Q: The target is a DUF2292 domain-containing protein from Pectinatus, possibly a single domain of it: MVNGKNAAALSKINSSAMKIIKKLLREVFHGEITLIVQNSCLIQVERNEKIRLADIAKYDQYAAKAALIDYAPVCRKIQQEFSDLEYGNIVVIIKSGRVVQVERTEKHRFQGFTGMDGEGI

The starting binder is this nanobody: EVQLVESGGGQVETGGSLRLSCQASGSTFSSYPMAWFRQRPGKEREFVATINSSGSKTTYGSSVKGRFTISRDNAKSTVYLQMNSLKPEDTAVYYCYAFNYLGESWGQGTQVTVSS

Predicted complex (target, then binder):
């Protein structure tokens, strides 16, 4: 948890979006799944996949194996990284069907003297 | 990391039975789906059977369905392959295989020879 100050403000990824994320975890053999977060909402899921032509015959075997994997630990990590993220990305990196990393990038809006549109204190 | 050691291979006559065992070492065996693969002489490794982490779902290759049964005992960290009605075409090295979202592991293999 990057910031424990406001546990009551923790957000959840809805079940429909989580189903999409699980589907992509089962389908991506080499690549990244990027979750785009704005205003504490998951607004976009991107898929960046490398398909090696030497491996193309193996994708059915991979899909069959992936259907049996329990992705609950990965989904819990994704939910944990999402729960207090207002703006930014969560990137799941997958190599040879293995989830090797879950990265989080936070964006912070610059505030203060650039608020010339009459922003109060 | 999961380490896998197969046992129970050997020579058997056509129509006979064997039971293969695969002992896993390392934590979290119960979180791994498991499978058996085999490599027949001169052929590539092929799928035989798989079982999910709880043991509630199994799938079989078409050439072994109805003759082979995969099972697991999570308390003993062991997966089994019961092979019945064996045929000479079942002669192969049988490999235990574990996989999850973190990767995969293969056993060293155990030889099964089915004589005419």
């Amino acid at each position: 948890m990057v910031n424990g100050k406001n546990a009551a403000a923790l957000s959840k990824i809805n079940s429909s979006a989580m189903k999409i994320i699980k589907k992509l975890l089962r389908e991506v053999f080499h690549g990244e799944i990027t979750l785009i977060v704005q205003n504490s909402c998951l607004i976009q899921v991107e898929r960046n996949e490398k398909i090696r032509l030497a491996d193309i015959a193996k994708y059915d075997q991979y899909a069959a194996k992936a259907a049996l994997i329990d992705y609950a630990p990965v989904c819990r990590k994704i939910q944990q990284e999402f729960s207090d993220l207002e703006y930014g990305n969560i990137v799941v990196i997958i190599k040879s069907g293995r989830v090797v990393q879950v990265e989080r990038t936070e964006k912070h809006r610059f505030q203060g003297f650039t608020g010339m549109d009459g922003e109060g204190i | 990391e999961v380490q896998l050691v197969e046992s129970g291979g050997g020579q058997v006559e056509t129509g006979g039975s064997l039971r293969l065992s695969c002992q896993a070492s390392g934590s979290t065996f119960s979180s791994y789906p498991m499978a058996w693969f085999r490599q027949r002489p001169g052929k590539e490794r092929e799928f035989v059977a798989t079982i999910n982490s709880s043991g509630s779902k199994t799938t079989y290759g078409s050439s072994v369905k109805g003759r082979f049964t995969i099972s697991r005992d999570n308390a003993k960290s062991t997966v089994y392959l019961q092979m019945n009605s064996l045929k000479p075409e079942d002669t192969a090295v049988y490999y235990c295989y574990a996989f999850n979202y973190l990767g995969e592991s293969w056993g060293q293999g155990t030889q099964v020879t089915v004589s005419s």

How does it sit on the target?

A: With each chain numbered sequentially, the binder's Pro33 in CDR1 and Thr50 and Lys57 in CDR2 gather around target Leu68. In CDR3, Phe99 lies against target Lys65, Leu68 and Ile69, while Tyr97 hydrogen-bonds to that lysine and Glu104 forms a salt bridge with it. Binder Tyr101 rests among target Ile69, Tyr71, Pro73 and Val74, and its backbone hydrogen-bonds to that of target Val99. These structures and every effect on binding are computed, not measured.

Q: For the first trial, I'm curious whether tryptophan in place of Thr50 leaves the target bound more firmly.

A: No, far less firmly, by prediction. The small threonine sits against target Leu68, and with tryptophan no reliable binding pose emerges. The large ring probably lacks room there.

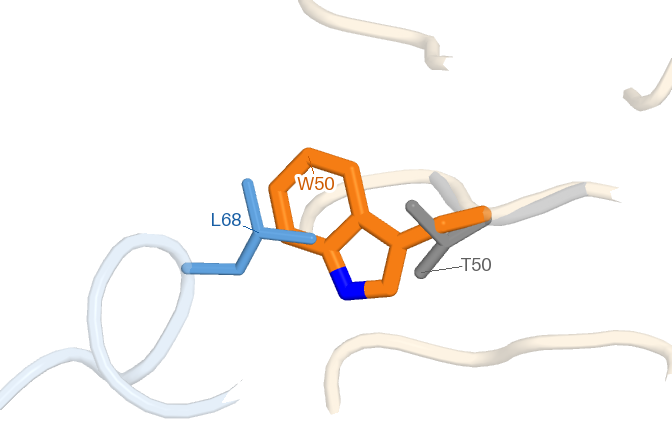
Tryptophan (orange) in place of Thr50 (gray), overlaid on the parent's pose, with target Leu68 (blue). Here and below, any dashes link polar atoms that lie close in one sampled model; the text goes by what most predictions agree on, which may be fewer bonds.

Q: Would serine in place of Phe99 improve on the parent sequence?

A: No, it is a predicted setback. The variant cannot be placed with confidence, perhaps because serine is too small and polar to cover target Leu68, Ile69 and the hydrocarbon stem of Lys65.

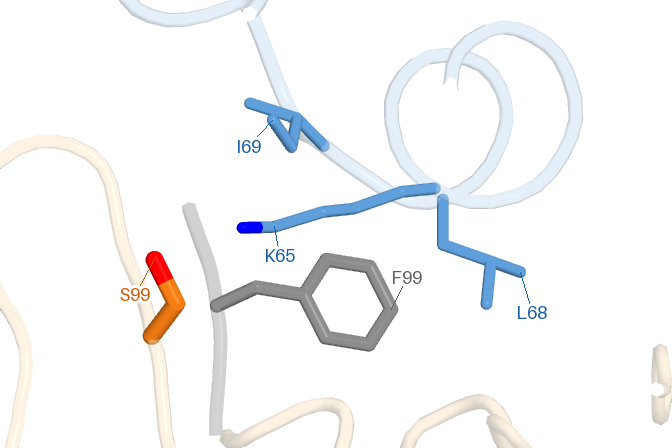
Serine in place of Phe99, with target Lys65, Leu68 and Ile69.

Q: Do leucine in place of Lys57 and phenylalanine in place of Tyr101 together make the association less stable?

A: Yes, the modelled association is much less stable, with no dependable pose. One change removes a charge beside target Leu68, and the other takes the hydroxyl from the ring beside target Tyr71. Either or both could be responsible.

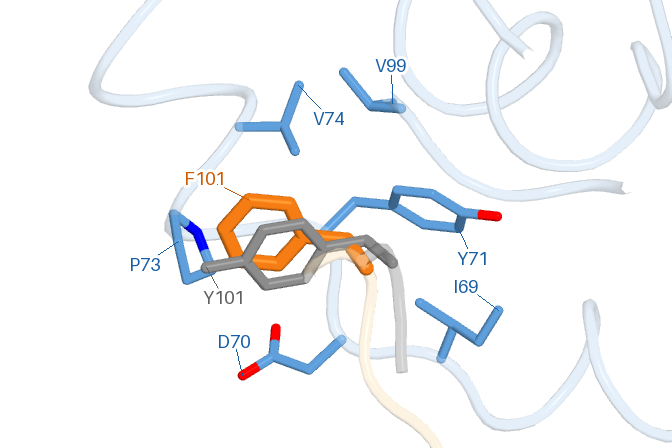
Phenylalanine in place of Tyr101, with target Ile69, Tyr71, Pro73, Val74 and Val99.

Q: Say whether glycine in place of Tyr101 raises binding.

A: It doesn't; predicted binding falls sharply, and the pose becomes uncertain. Glycine leaves nothing to fill the largely nonpolar patch around target Pro73 and Val74, and its flexibility may loosen the backbone pairing with target Val99.

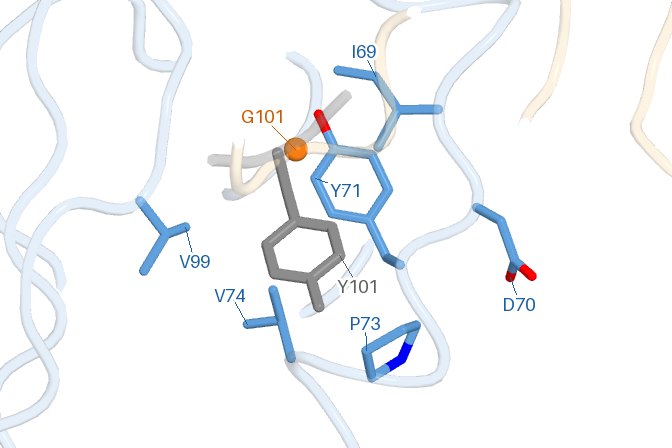
Glycine in place of Tyr101, with target Ile69, Tyr71, Pro73, Val74 and Val99.

Q: Would serine in place of Asn52 make a stronger or a weaker candidate?

A: Neither; it is predicted to be about equivalent. Both small polar residues in this CDR2 position only graze target Leu68. The parent sequence is still the starting one.

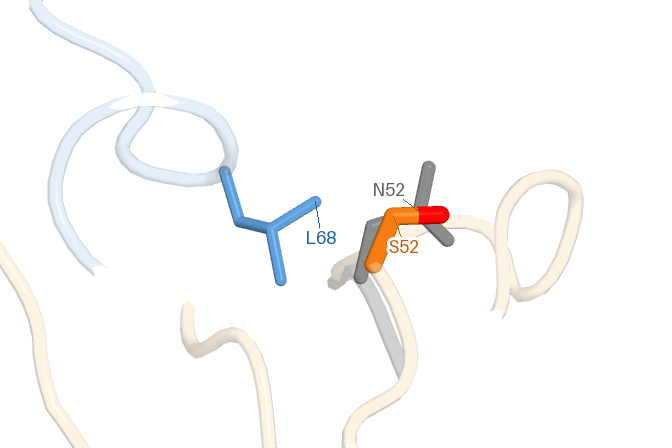
Serine in place of Asn52, with target Leu68.

Q: Tell me if threonine in place of Ser31, with tryptophan in place of Phe99, compromises binding.

A: It doesn't; it strengthens predicted binding, and both changes enter the parent sequence. Tryptophan keeps phenylalanine's contacts with target Lys65, Leu68 and Ile69 and adds a hydrogen bond to the Lys65 backbone, something its ring NH allows. Neither residue at CDR1 position 31 touches the target steadily, but this trial cannot separate the two changes.

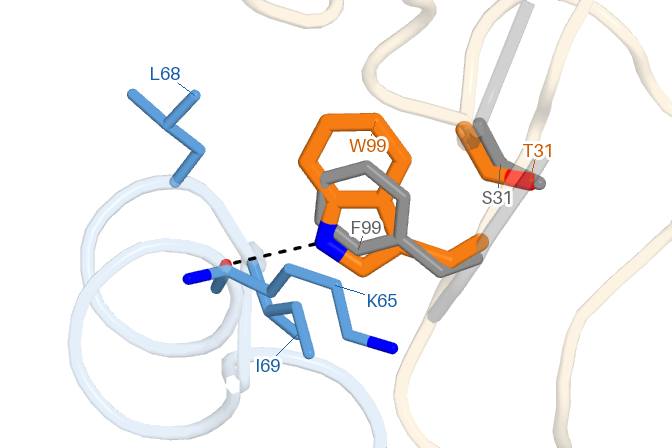
Tryptophan in place of Phe99 and threonine in place of Ser31, with target Lys65, Leu68 and Ile69.

Q: Does alanine in place of Pro33 leave the target held more firmly?

A: Yes, more firmly in the prediction, so alanine is carried forward. Proline touches target Leu68 and Ile69; alanine touches only Leu68, but binder Asn52 now settles against that leucine too. A smaller, less rigid residue may let CDR2 come closer.

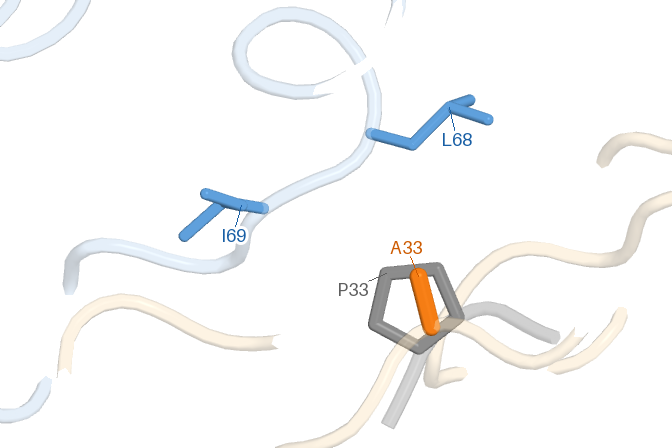
Alanine in place of Pro33, with target Leu68 and Ile69.

Q: Would tyrosine in place of Asn100 improve our candidate?

A: No, it is a large predicted setback. This CDR3 asparagine only brushes target Ile69, yet with tyrosine there is no trustworthy pose. Extra bulk between binder Trp99 and Tyr101 may disturb how they sit.

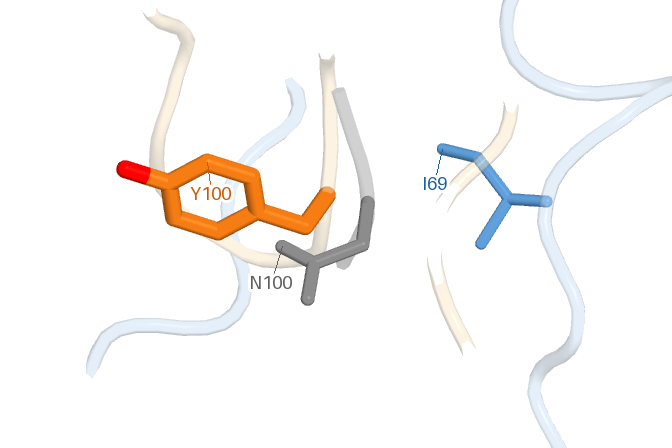
Tyrosine in place of Asn100, overlaid on the parent's pose, with target Ile69.

Q: Does aspartate in place of Asn100 destabilize the association?

A: Yes, it is computed to be less stable. Aspartate skims target Ile69 as asparagine does, while binder Tyr101 trades its packing against target Ile69 for Val99. The two side chains are similar in size, so the new charge or altered hydrogen bonding may shift the loop.

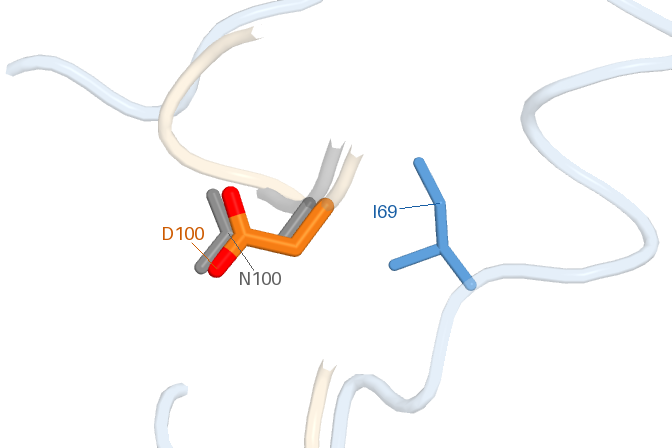
Aspartate in place of Asn100, with target Ile69.

Q: Say whether aspartate in place of Tyr101 raises binding.

A: It doesn't; it greatly lowers expected binding. No clear pose remains, and a short, charged side chain is presumably a poor match for the nonpolar surface that tyrosine covers.

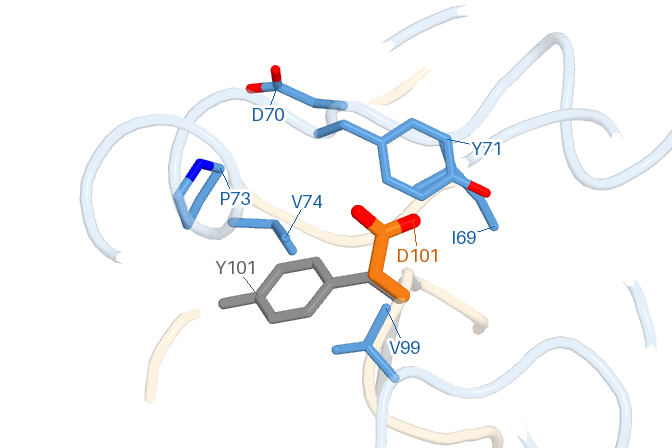
Aspartate in place of Tyr101, overlaid on the parent's pose, with target Ile69, Tyr71, Pro73, Val74 and Val99.

Q: Is the candidate stronger or weaker with leucine in place of Asn100 and glutamine in place of Leu102?

A: Much weaker, the prediction suggests. In the parent sequence, Asn100 grazes target Ile69 and Leu102 grazes target Arg98 and Val99. Such light contacts don't explain why the variant has no settled pose.

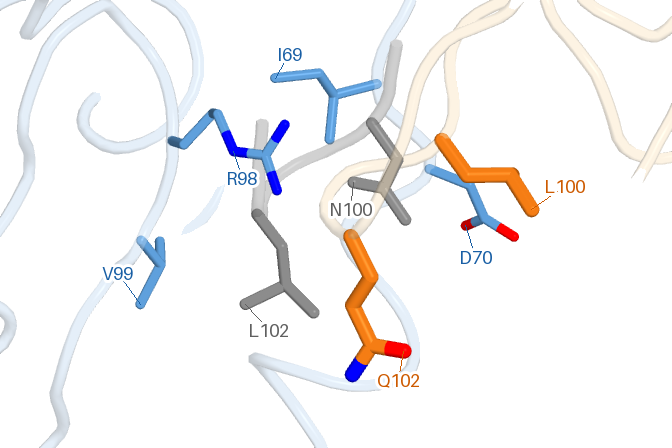
Leucine in place of Asn100 and glutamine in place of Leu102, with target Ile69, Asp70, Arg98 and Val99.

Q: Tell me if serine in place of Asn100, with glycine in place of Tyr101, compromises binding.

A: Yes, modelled binding is badly compromised, and the placement is unreliable. Glycine at 101 is very damaging alone, so losing that ring could suffice; serine's own effect is unknown.

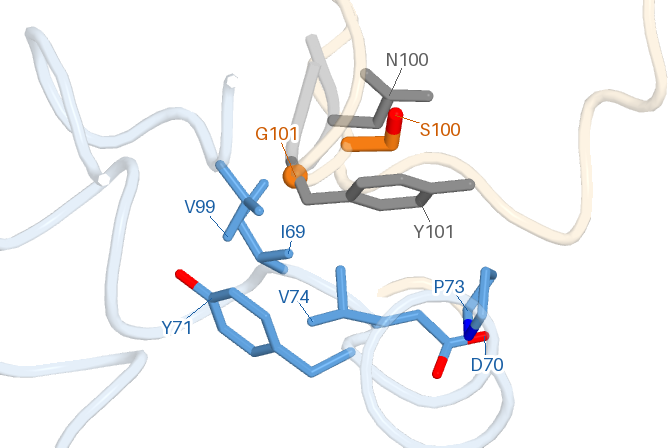
Serine in place of Asn100 and glycine in place of Tyr101, with target Ile69, Tyr71, Pro73, Val74 and Val99.

Q: I wonder whether tryptophan in place of Asn52 and arginine in place of Tyr101 give a firmer hold.

A: No, the predicted hold is far looser, with no convincing pose. Tryptophan may crowd target Leu68, and arginine brings a charge to tyrosine's nonpolar site, but their shares can't be separated.

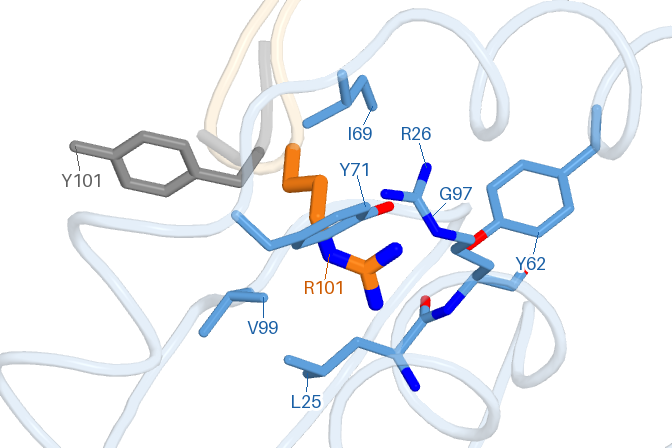
Arginine in place of Tyr101, overlaid on the parent's pose, with target residues including Tyr62, Ile69, Tyr71 and Val99.

Q: Would serine in place of Asn52 improve the current parent sequence?

A: Yes, it is a predicted improvement, and it is kept. Serine lies against target Leu68 as asparagine does. Binder Thr50 leaves that leucine, while binder Thr31 gains a backbone-to-backbone hydrogen bond with target Asp70 and rests against Asp70 and Pro73. The same change is neutral in the starting design, so its benefit seems to depend on the changes adopted since.

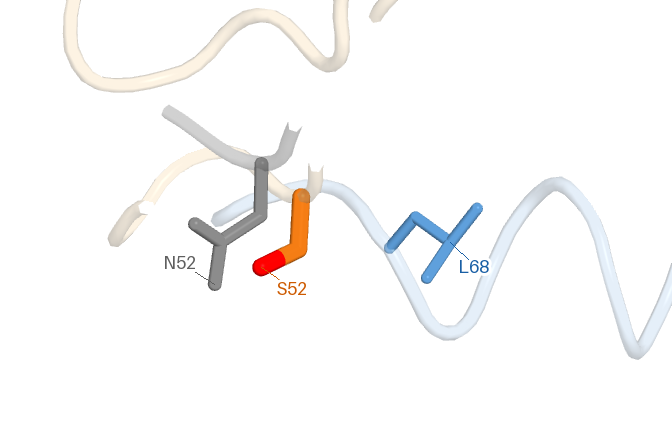
Serine in place of Asn52, with target Leu68.

Q: Do histidine in place of Ser30 and isoleucine in place of Asn100 make the association less stable?

A: Yes, far less stable as modelled. In the parent sequence, Ser30 in CDR1 just reaches target Asp70, and Asn100 now sits against target Ile69. The variant has no reliable pose. That fits the other replacements of Asn100, though histidine may contribute.

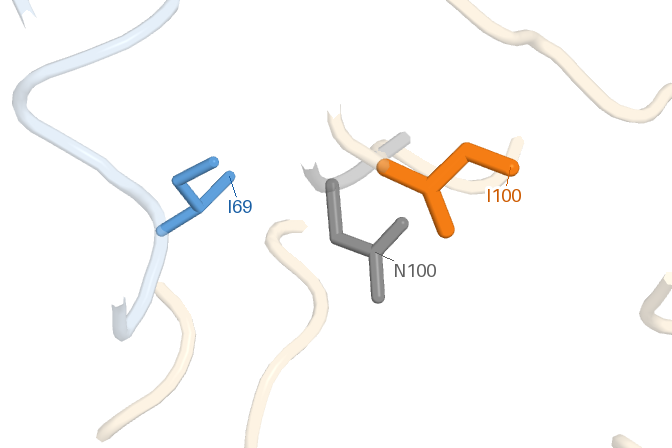
Isoleucine in place of Asn100, overlaid on the parent's pose, with target Ile69.

Q: Say whether proline in place of Ala33 raises binding.

A: It doesn't; predicted binding drops steeply, so alanine stays. Proline adds contact with target Ile69, and binder Tyr101 gains packing against target Val99. However, binder Thr31 and Ser53 lose their backbone hydrogen bonds to target Asp70 and Leu68 respectively, and Ser53 leaves target Ile69. Proline's extra packing seems to cost the close fit of CDR1 and CDR2.

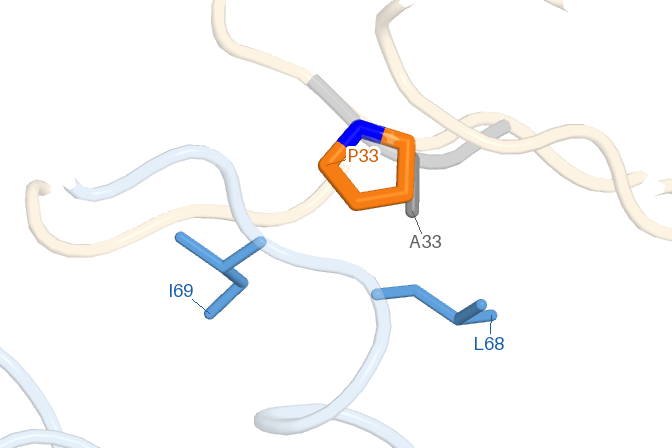
Proline in place of Ala33, with target Leu68 and Ile69.

Q: Which design is best overall?

A: The one carrying Thr31, Ala33, Ser52 and Trp99, predicted to bind far better than the start and with a confidently modelled interface: EVQLVESGGGQVETGGSLRLSCQASGSTFSTYAMAWFRQRPGKEREFVATISSSGSKTTYGSSVKGRFTISRDNAKSTVYLQMNSLKPEDTAVYYCYAWNYLGESWGQGTQVTVSS

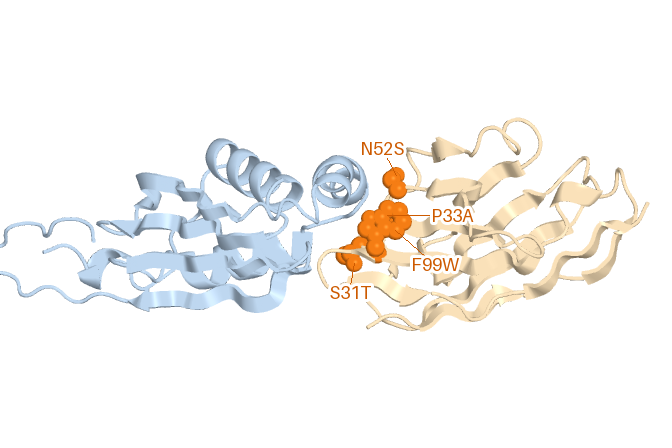
The final complex, with the target pale blue, the binder pale orange and side chains that differ from the start as orange spheres.

Q: What does this target want from a binder?

A: The predictions favor aromatic cover of the target's stretch from Lys65 to Val74. On the binder, that means tryptophan at 99, over target Lys65, Leu68 and Ile69, and tyrosine at 101, among target Ile69, Tyr71, Pro73 and Val74, with asparagine between them. Binder Tyr97 and Glu104 give target Lys65 polar partners, though no trial varies them.

They also favor small residues around target Leu68: alanine at binder position 33 and, in that setting, serine at 52. These appear to let binder Thr31 and Ser53 pair with the target's backbone. They disfavor proline at 33, tryptophan at 50, serine at 99, bulk or negative charge at 100, and loss of the ring at 101.